Interviewer: The target is a phage protein from Pseudomonadota, possibly a single domain of it.

Target sequence: MQPKTPWNPSLKAMNRVKNPLPIPSDCQHCGDTVEIVHHDELYGRSYGDWPWAYRCKGCGSYVGMHPFTNIPLGTLATTEMREARKRCKSPFEALYKSGKLTRSDAYKRLAEKLGIEHEACHFGWFDVEMCHKAEQAAREIFIEIYRS

Starting minibinder: QFKISEAAYQLLQKMSRAFAKGGDARAEVRRLVREYKSRLSKGEAAVVRLFIRSFPHHHIHVDFQ

The predicted pose of the binder on its target:
Amino acid sequence: MQPKTPWNPSLKAMNRVKNPLPIPSDCQHCGDTVEIVHHDELYGRSYGDWPWAYRCKGCGSYVGMHPFTNIPLGTLATTEMREARKRCKSPFEALYKSGKLTRSDAYKRLAEKLGIEHEACHFGWFDVEMCHKAEQAAREIFIEIYRS
Amino acid sequence: QFKISEAAYQLLQKMSRAFAKGGDARAEVRRLVREYKSRLSKGEAAVVRLFIRSFPHHHIHVDFQ
């Protein structure tokens, strides 16, 4: 059997991804072409079992892929966006890791606070401004769930 | 389910505002924790610690002894 690549992904892995994000064609930040790159080109080494990412040729914004697929983990991200996404996920995860909410309930409350549809509530879709709003929303929800 | 006291609620709200202002919240959060810690139950201290640790970019460590 040939090794799987982003150009020959595992159909089994592809089918396991729920709510897949669109494959990027043009960079939303600068409009240049998006290419598939190996982690060695990004980091100087490989991480995990699937060392592939989408990267903009123009500005270098990038995003990884779900393992053994060509499905992006999120939209192309600048360094600032990646840091903002990481920052806002931590207080959100605390909402359901405490046991006070299910993961599904936490997402529902976050979407309500942000004023967006439930199906649009993906951290991989958030720009820097939305990440800041999500961080604040998570703080508010945290306080609310322990008050009630 | 566990409910927090008014003191714990006030502390969380004040810390939330400190985090929202931007800049370095560490000194303000430490001051707030010192002010409130004698009024927190053991369970409330754990909730406050979870809240602070959920924002690791602030690198704030507090001791509720």
């Amino acid at each position: 059997m040939q090794p799987k690549t982003p150009w020959n992904p595992s159909l089994k892995a592809m089918n396991r991804v729920k709510n897949p994000l669109p494959i990027p064609s043009d960079c939303q930040h600068c409009g240049d072409t998006v290419e598939i790159v190996h982690h060695d080109e990004l980091y100087g080494r490989s991480y995990g079992d699937w060392p592939w990412a989408y990267r903009c040729k123009g500005c270098g914004s990038y995003v990884g892929m779900h393992p053994f697929t060509n499905i992006p983990l999120g939209t192309l991200a600048t360094t600032e966006m990646r840091e903002a996404r990481k920052r806002c996920k931590s207080p959100f995860e605390a909402l359901y890791k405490s046991g006070k909410l299910t993961r599904s309930d936490a997402y529902k409350r976050l979407a309500e606070k942000l004023g967006i549809e439930h199906e649009a509530c993906h951290f991989g879709w958030f720009d820097v401004e939305m990440c800041h709003k999500a961080e604040q929303a998570a703080r508010e929800i945290f306080i609310e769930i322990y008050r009630s | 389910q566990f409910k927090i006291s008014e003191a714990a609620y006030q502390l969380l709200q004040k810390m939330s505002r400190a985090f929202a202002k931007g800049g370095d919240a560490r000194a303000e959060v430490r001051r707030l924790v010192r002010e409130y810690k004698s009024r927190l139950s053991k369970g409330e201290a754990a909730v406050v610690r979870l809240f602070i640790r959920s924002f690791p970019h602030h690198h704030i460590h507090v001791d509720f002894q």

Designer: Every structure and outcome here is computed, and none is measured in an experiment.

Interviewer: Could K3E with Y9W cost the binder some of its grip on the target?

Designer: Yes, the predicted grip loosens. Binder loop residue K3 rests against target S148, whereas glutamate only grazes nearby residues. On helix 1, tryptophan keeps the tyrosine's contact with target R147 but loses I143, and binder F2 leaves target Y146. Lost hydrophobic contact may explain the drop, though either swap could be responsible.

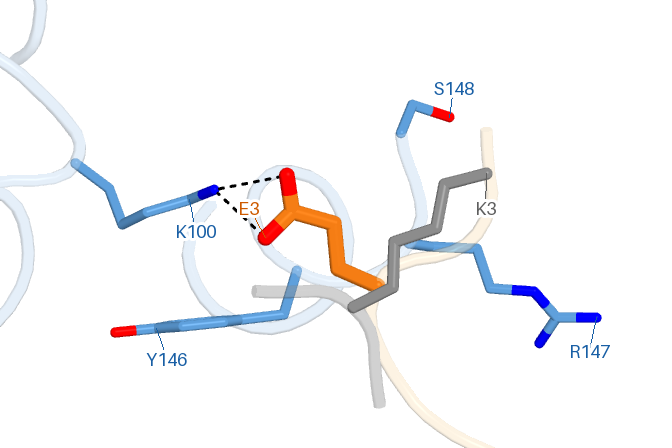
K3E near target Y146, R147 and S148, with the old side chain gray, the new one orange and target residues blue. Throughout, dashed lines are the polar contacts of just the one model drawn; the text follows the consensus of the predictions, so the two can differ.

Interviewer: Would you expect L50F with R53P to loosen the hold?

Designer: No, the predicted hold is about the same. On helix 3, phenylalanine keeps target S98 and F142 and trades A94 for K97. Proline skims the target where arginine had no steady contact. The binder shifts, and its lost hydrogen bonds to target K100 and S90 may be offset by gains at Q136 and I143.

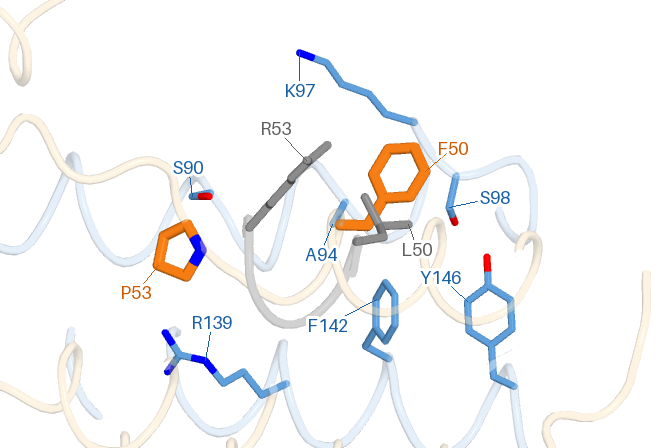
L50F and R53P with target S90, A94, K97, S98 and F142.

Interviewer: Do K3R and F55L make it a weaker binder?

Designer: No, predicted binding is essentially unchanged. Arginine hydrogen-bonds to the backbone of target R147, but brings like charges together. On helix 3, the smaller leucine keeps target R139 while losing P91 and E135. Gains and losses may cancel.

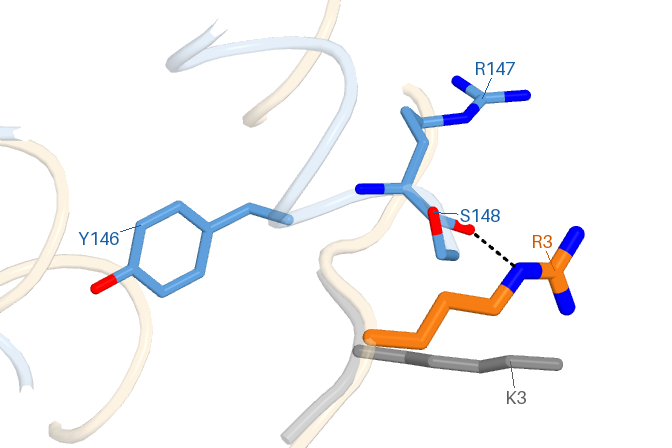
K3R beside target Y146, R147 and S148.

Interviewer: Could V47P with L50Y cost some grip?

Designer: Yes, the predicted grip loosens sharply, and no reliable bound arrangement emerges. Binder V47 normally covers target F142 and Y146, with L50 also against F142. Proline may distort helix 3 at this aromatic patch, but the tyrosine could contribute too.

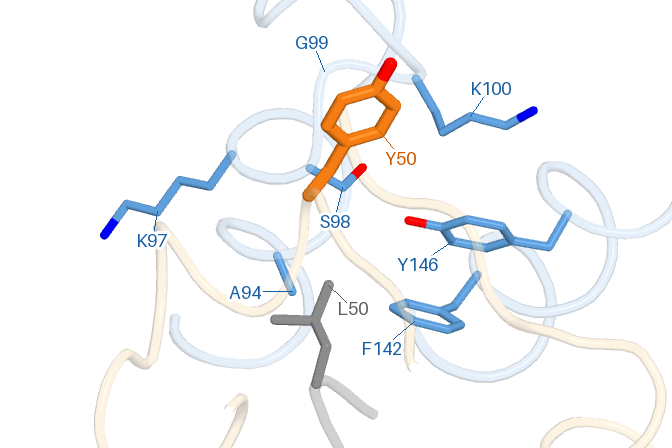
L50Y, laid onto the parent's pose, near target A94, S98 and F142.

Interviewer: Would you expect Q13E with S16V to loosen the hold?

Designer: Yes, the predicted hold is far looser, with the binder's placement uncertain. Both original helix 1 residues lightly brush target I143, and S16 also brushes Q136 and R139. One swap adds charge and the other replaces a hydroxyl with a branched hydrophobic group, but such faint contacts don't explain so large a loss.

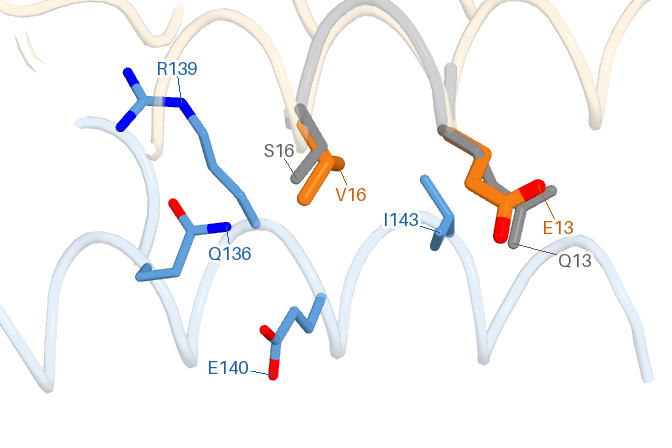
S16V and Q13E with target Q136, R139, E140 and I143.

Interviewer: Do A20Q and H57Y weaken binding?

Designer: No, predicted binding stays about level. On helix 1, the longer glutamine settles against target Q136, which alanine only grazes. In the loop after helix 3, tyrosine gives up most of the histidine's contact with target R87.

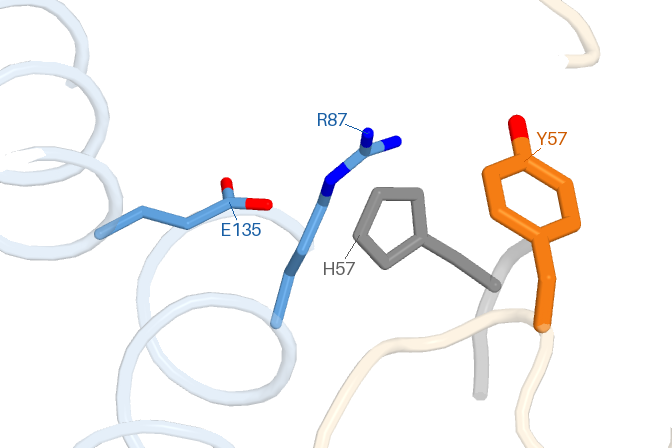
H57Y near target R87 and E135.

Interviewer: Could L12D with Q13R cost some grip?

Designer: Yes, a great deal in the prediction, which finds no dependable binding position. Binder L12 lies against target I143, while Q13 only brushes it. Putting charged aspartate against that hydrophobic side chain is the likelier cause, though this variant doesn't isolate it.

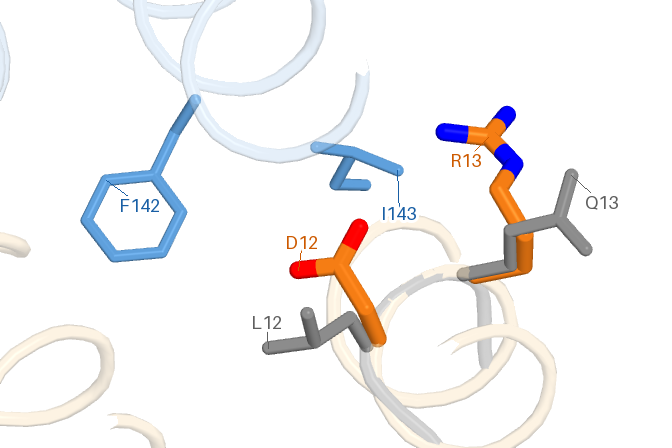
L12D and Q13R, laid onto the parent's pose, near target F142 and I143.

Interviewer: Would you expect A20G to loosen the hold?

Designer: No, it tightens the predicted hold, and this variant becomes the parent sequence. Glycine itself only grazes target R139, but binder S16, a turn away, now nestles against R139 and hydrogen-bonds to it. Binder F2 loses its backbone hydrogen bond to target K100. The benefit seems indirect, perhaps a slight resettling of helix 1.

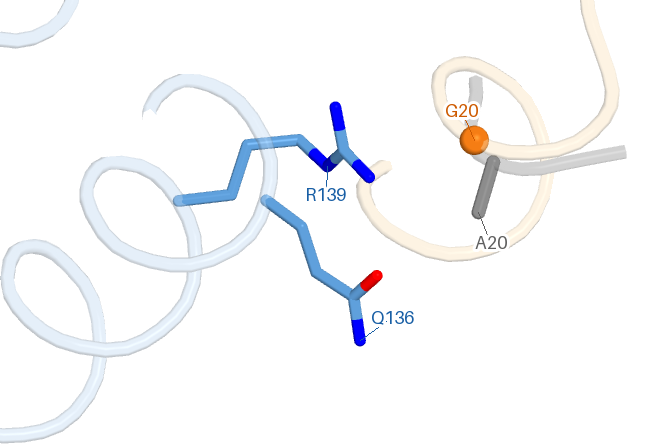
A20G with target Q136 and R139.

Interviewer: Does I4T make it a weaker binder?

Designer: Yes, it is predicted to be far weaker. Binder loop residue I4 lies against target Y146, and their backbones hydrogen-bond. Threonine keeps no steady contact. Its smaller, more polar side chain probably fails to hold the loop against the ring, so the backbone pairing goes too.

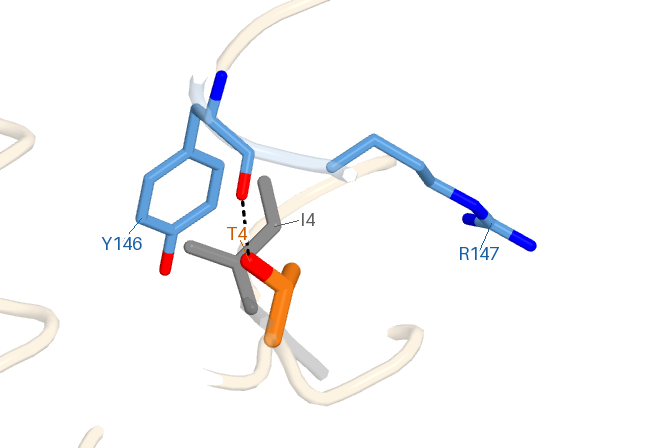
I4T beside target Y146 and R147.

Interviewer: Could F2L with S54L cost some grip?

Designer: No, the predicted grip tightens, and both swaps join the parent sequence. Binder position 2 still meets target Y146. On helix 3, position 54, which began with a backbone hydrogen bond to target S90 and contact with P91, now sets leucine against A94 and F142. Binder F51 gains target I143, and F55 trades E135 for A138 and F142. A fuller hydrophobic cluster plausibly helps, although neither swap appears alone.

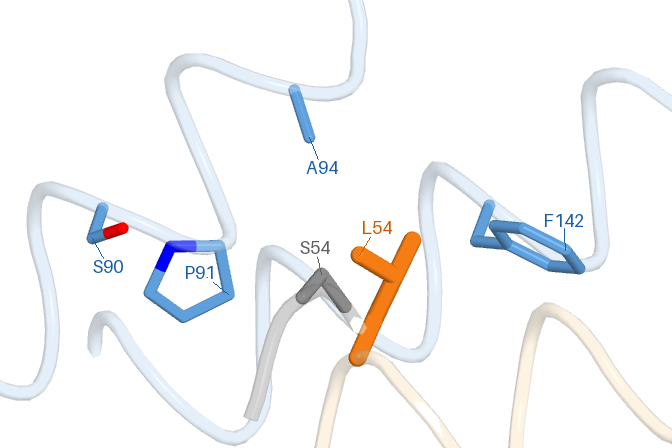
S54L with target S90, P91, A94 and F142.

Interviewer: Would you expect Q13R with H57F to loosen the hold?

Designer: No, the predicted hold hardly changes. Arginine brushes target I143 as glutamine does. Phenylalanine stays against target R87 but cannot make the hydrogen bond that histidine now forms with E135, so that bond looks dispensable. Tolerance of Q13R here also points to L12D as the earlier problem.

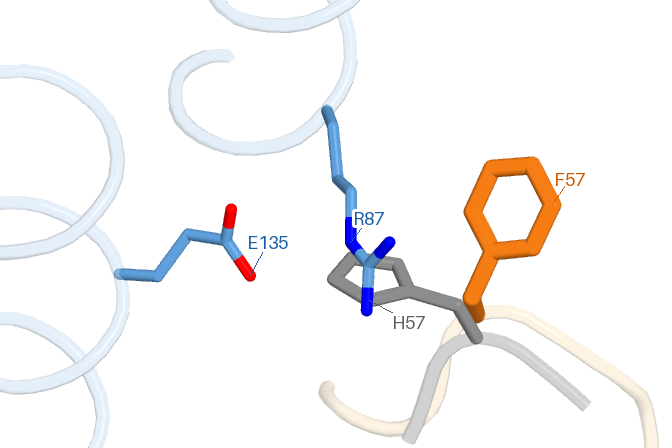
H57F with target R87 and E135.

Interviewer: Do L12A and F51M weaken binding?

Designer: Yes, predicted binding is much weaker, and the complex no longer takes a clear shape. Binder L12 covers target I143, and F51 spans R139, F142 and I143. Shortening one and exchanging the other's ring for a flexible chain probably hollows out the interface's center, though I can't divide the blame.

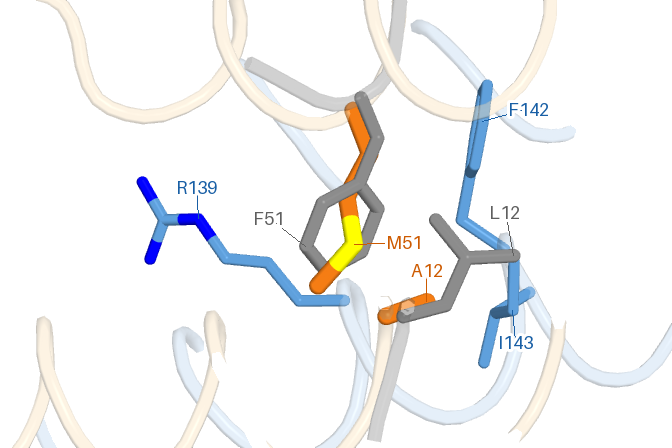
F51M and L12A with target R139, F142 and I143.

Interviewer: Could Y9E with P56A cost some grip?

Designer: No, the predicted grip tightens, and the parent sequence takes both swaps. Glutamate keeps the tyrosine's contacts with target I143 and R147 and forms a salt bridge with R147, which binder E6 relinquishes. Binder Q13 also settles against I143. Neither residue at loop position 56 touches the target steadily. A better-placed charge pair may be the reason, but alanine could help by freeing the backbone.

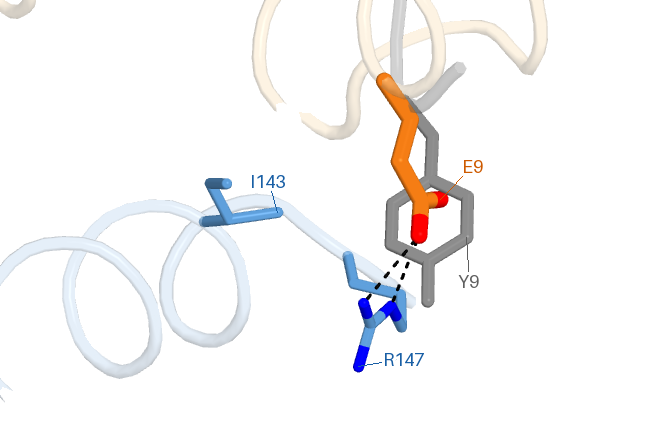
Y9E with target I143 and R147.

Interviewer: Would you expect S16R to loosen the hold?

Designer: Yes, the predicted hold loosens drastically, leaving no trustworthy placement. Binder S16 fits closely against target R139 and hydrogen-bonds to it. Arginine probably crowds that spot and repels R139. The earlier loss involving S16V is also consistent with a preference for a small polar residue.

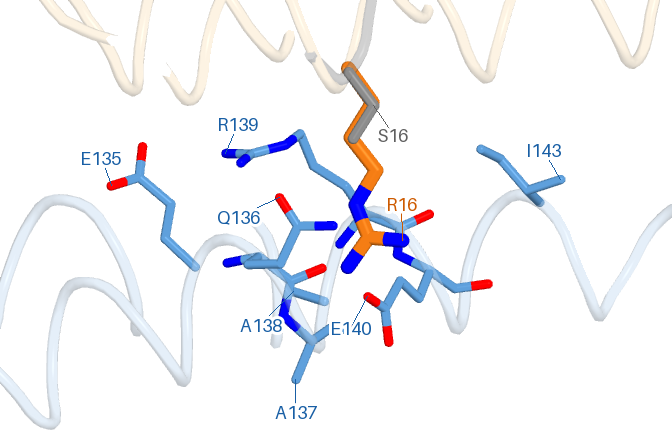
S16R, laid onto the parent's pose, near target Q136, R139, E140 and I143.

Interviewer: Do F19L and L50E weaken binding?

Designer: No, predicted binding is much the same. On helix 1, leucine rests against target R139 as phenylalanine does. Glutamate keeps position 50's contact with target F142, perhaps using its carbon stem while the charge stays exposed.

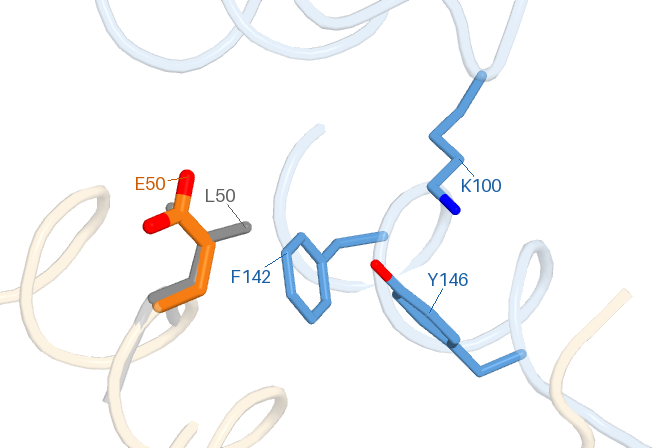
L50E near target K100, F142 and Y146.

Interviewer: Could K3H with G20D cost some grip?

Designer: No, the predicted grip stays about as before. Histidine keeps the lysine's contact with target S148. Aspartate adds a hydrogen bond to target Q136 and a salt bridge with R139, yet the variant gains nothing overall. The contacts don't explain why, but they show that position 20 has room for a side chain.

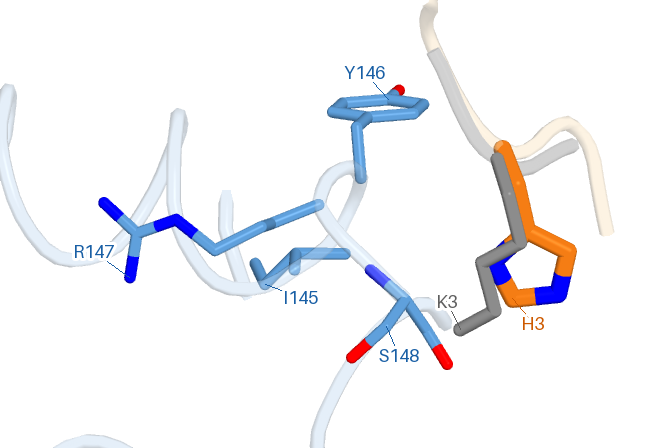
K3H beside target Y146, R147 and S148.

Interviewer: Which design comes out best?

Designer: The parent sequence carrying F2L, Y9E, A20G, S54L and P56A. It is predicted to bind far better than the start, with a confidently modelled interface.

Final sequence: QLKISEAAEQLLQKMSRAFGKGGDARAEVRRLVREYKSRLSKGEAAVVRLFIRLFAHHHIHVDFQ

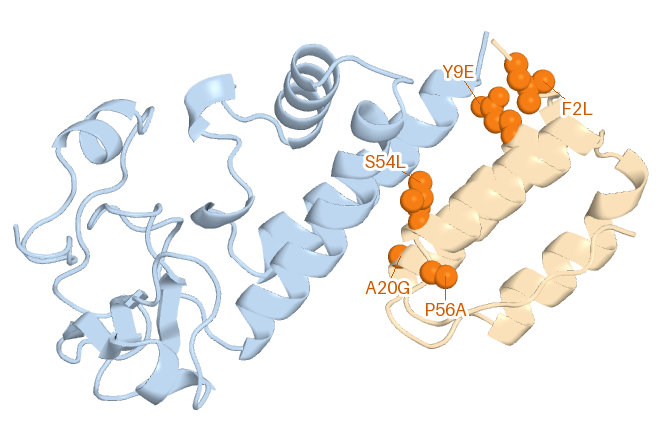
The final complex, with the target pale blue, the binder pale orange and side chains that differ from the start as orange spheres.

Interviewer: What does this target want from a binder?

Designer: The predictions favor hydrophobic cover for target F142, I143 and Y146. Binder I4 matters most clearly, combining side-chain contact with backbone pairing at Y146. L12, V47, F51 and L54 complete that cover, though the evidence for them comes from paired swaps.

Around this core, the predictions favor a small hydrogen-bonding serine at binder position 16 against target R139, and glycine or aspartate at 20. Glutamate at 9, facing target R147, belongs to a favored pair of swaps. Binder positions 3, 19, 50 and 57 each accept some variety, and extra polar contacts don't guarantee a predicted gain.

Avoid threonine at 4 and arginine at 16, each enough alone for a large predicted loss. Be wary, too, of shrinking or charging L12, removing the ring at 51, or putting proline at 47.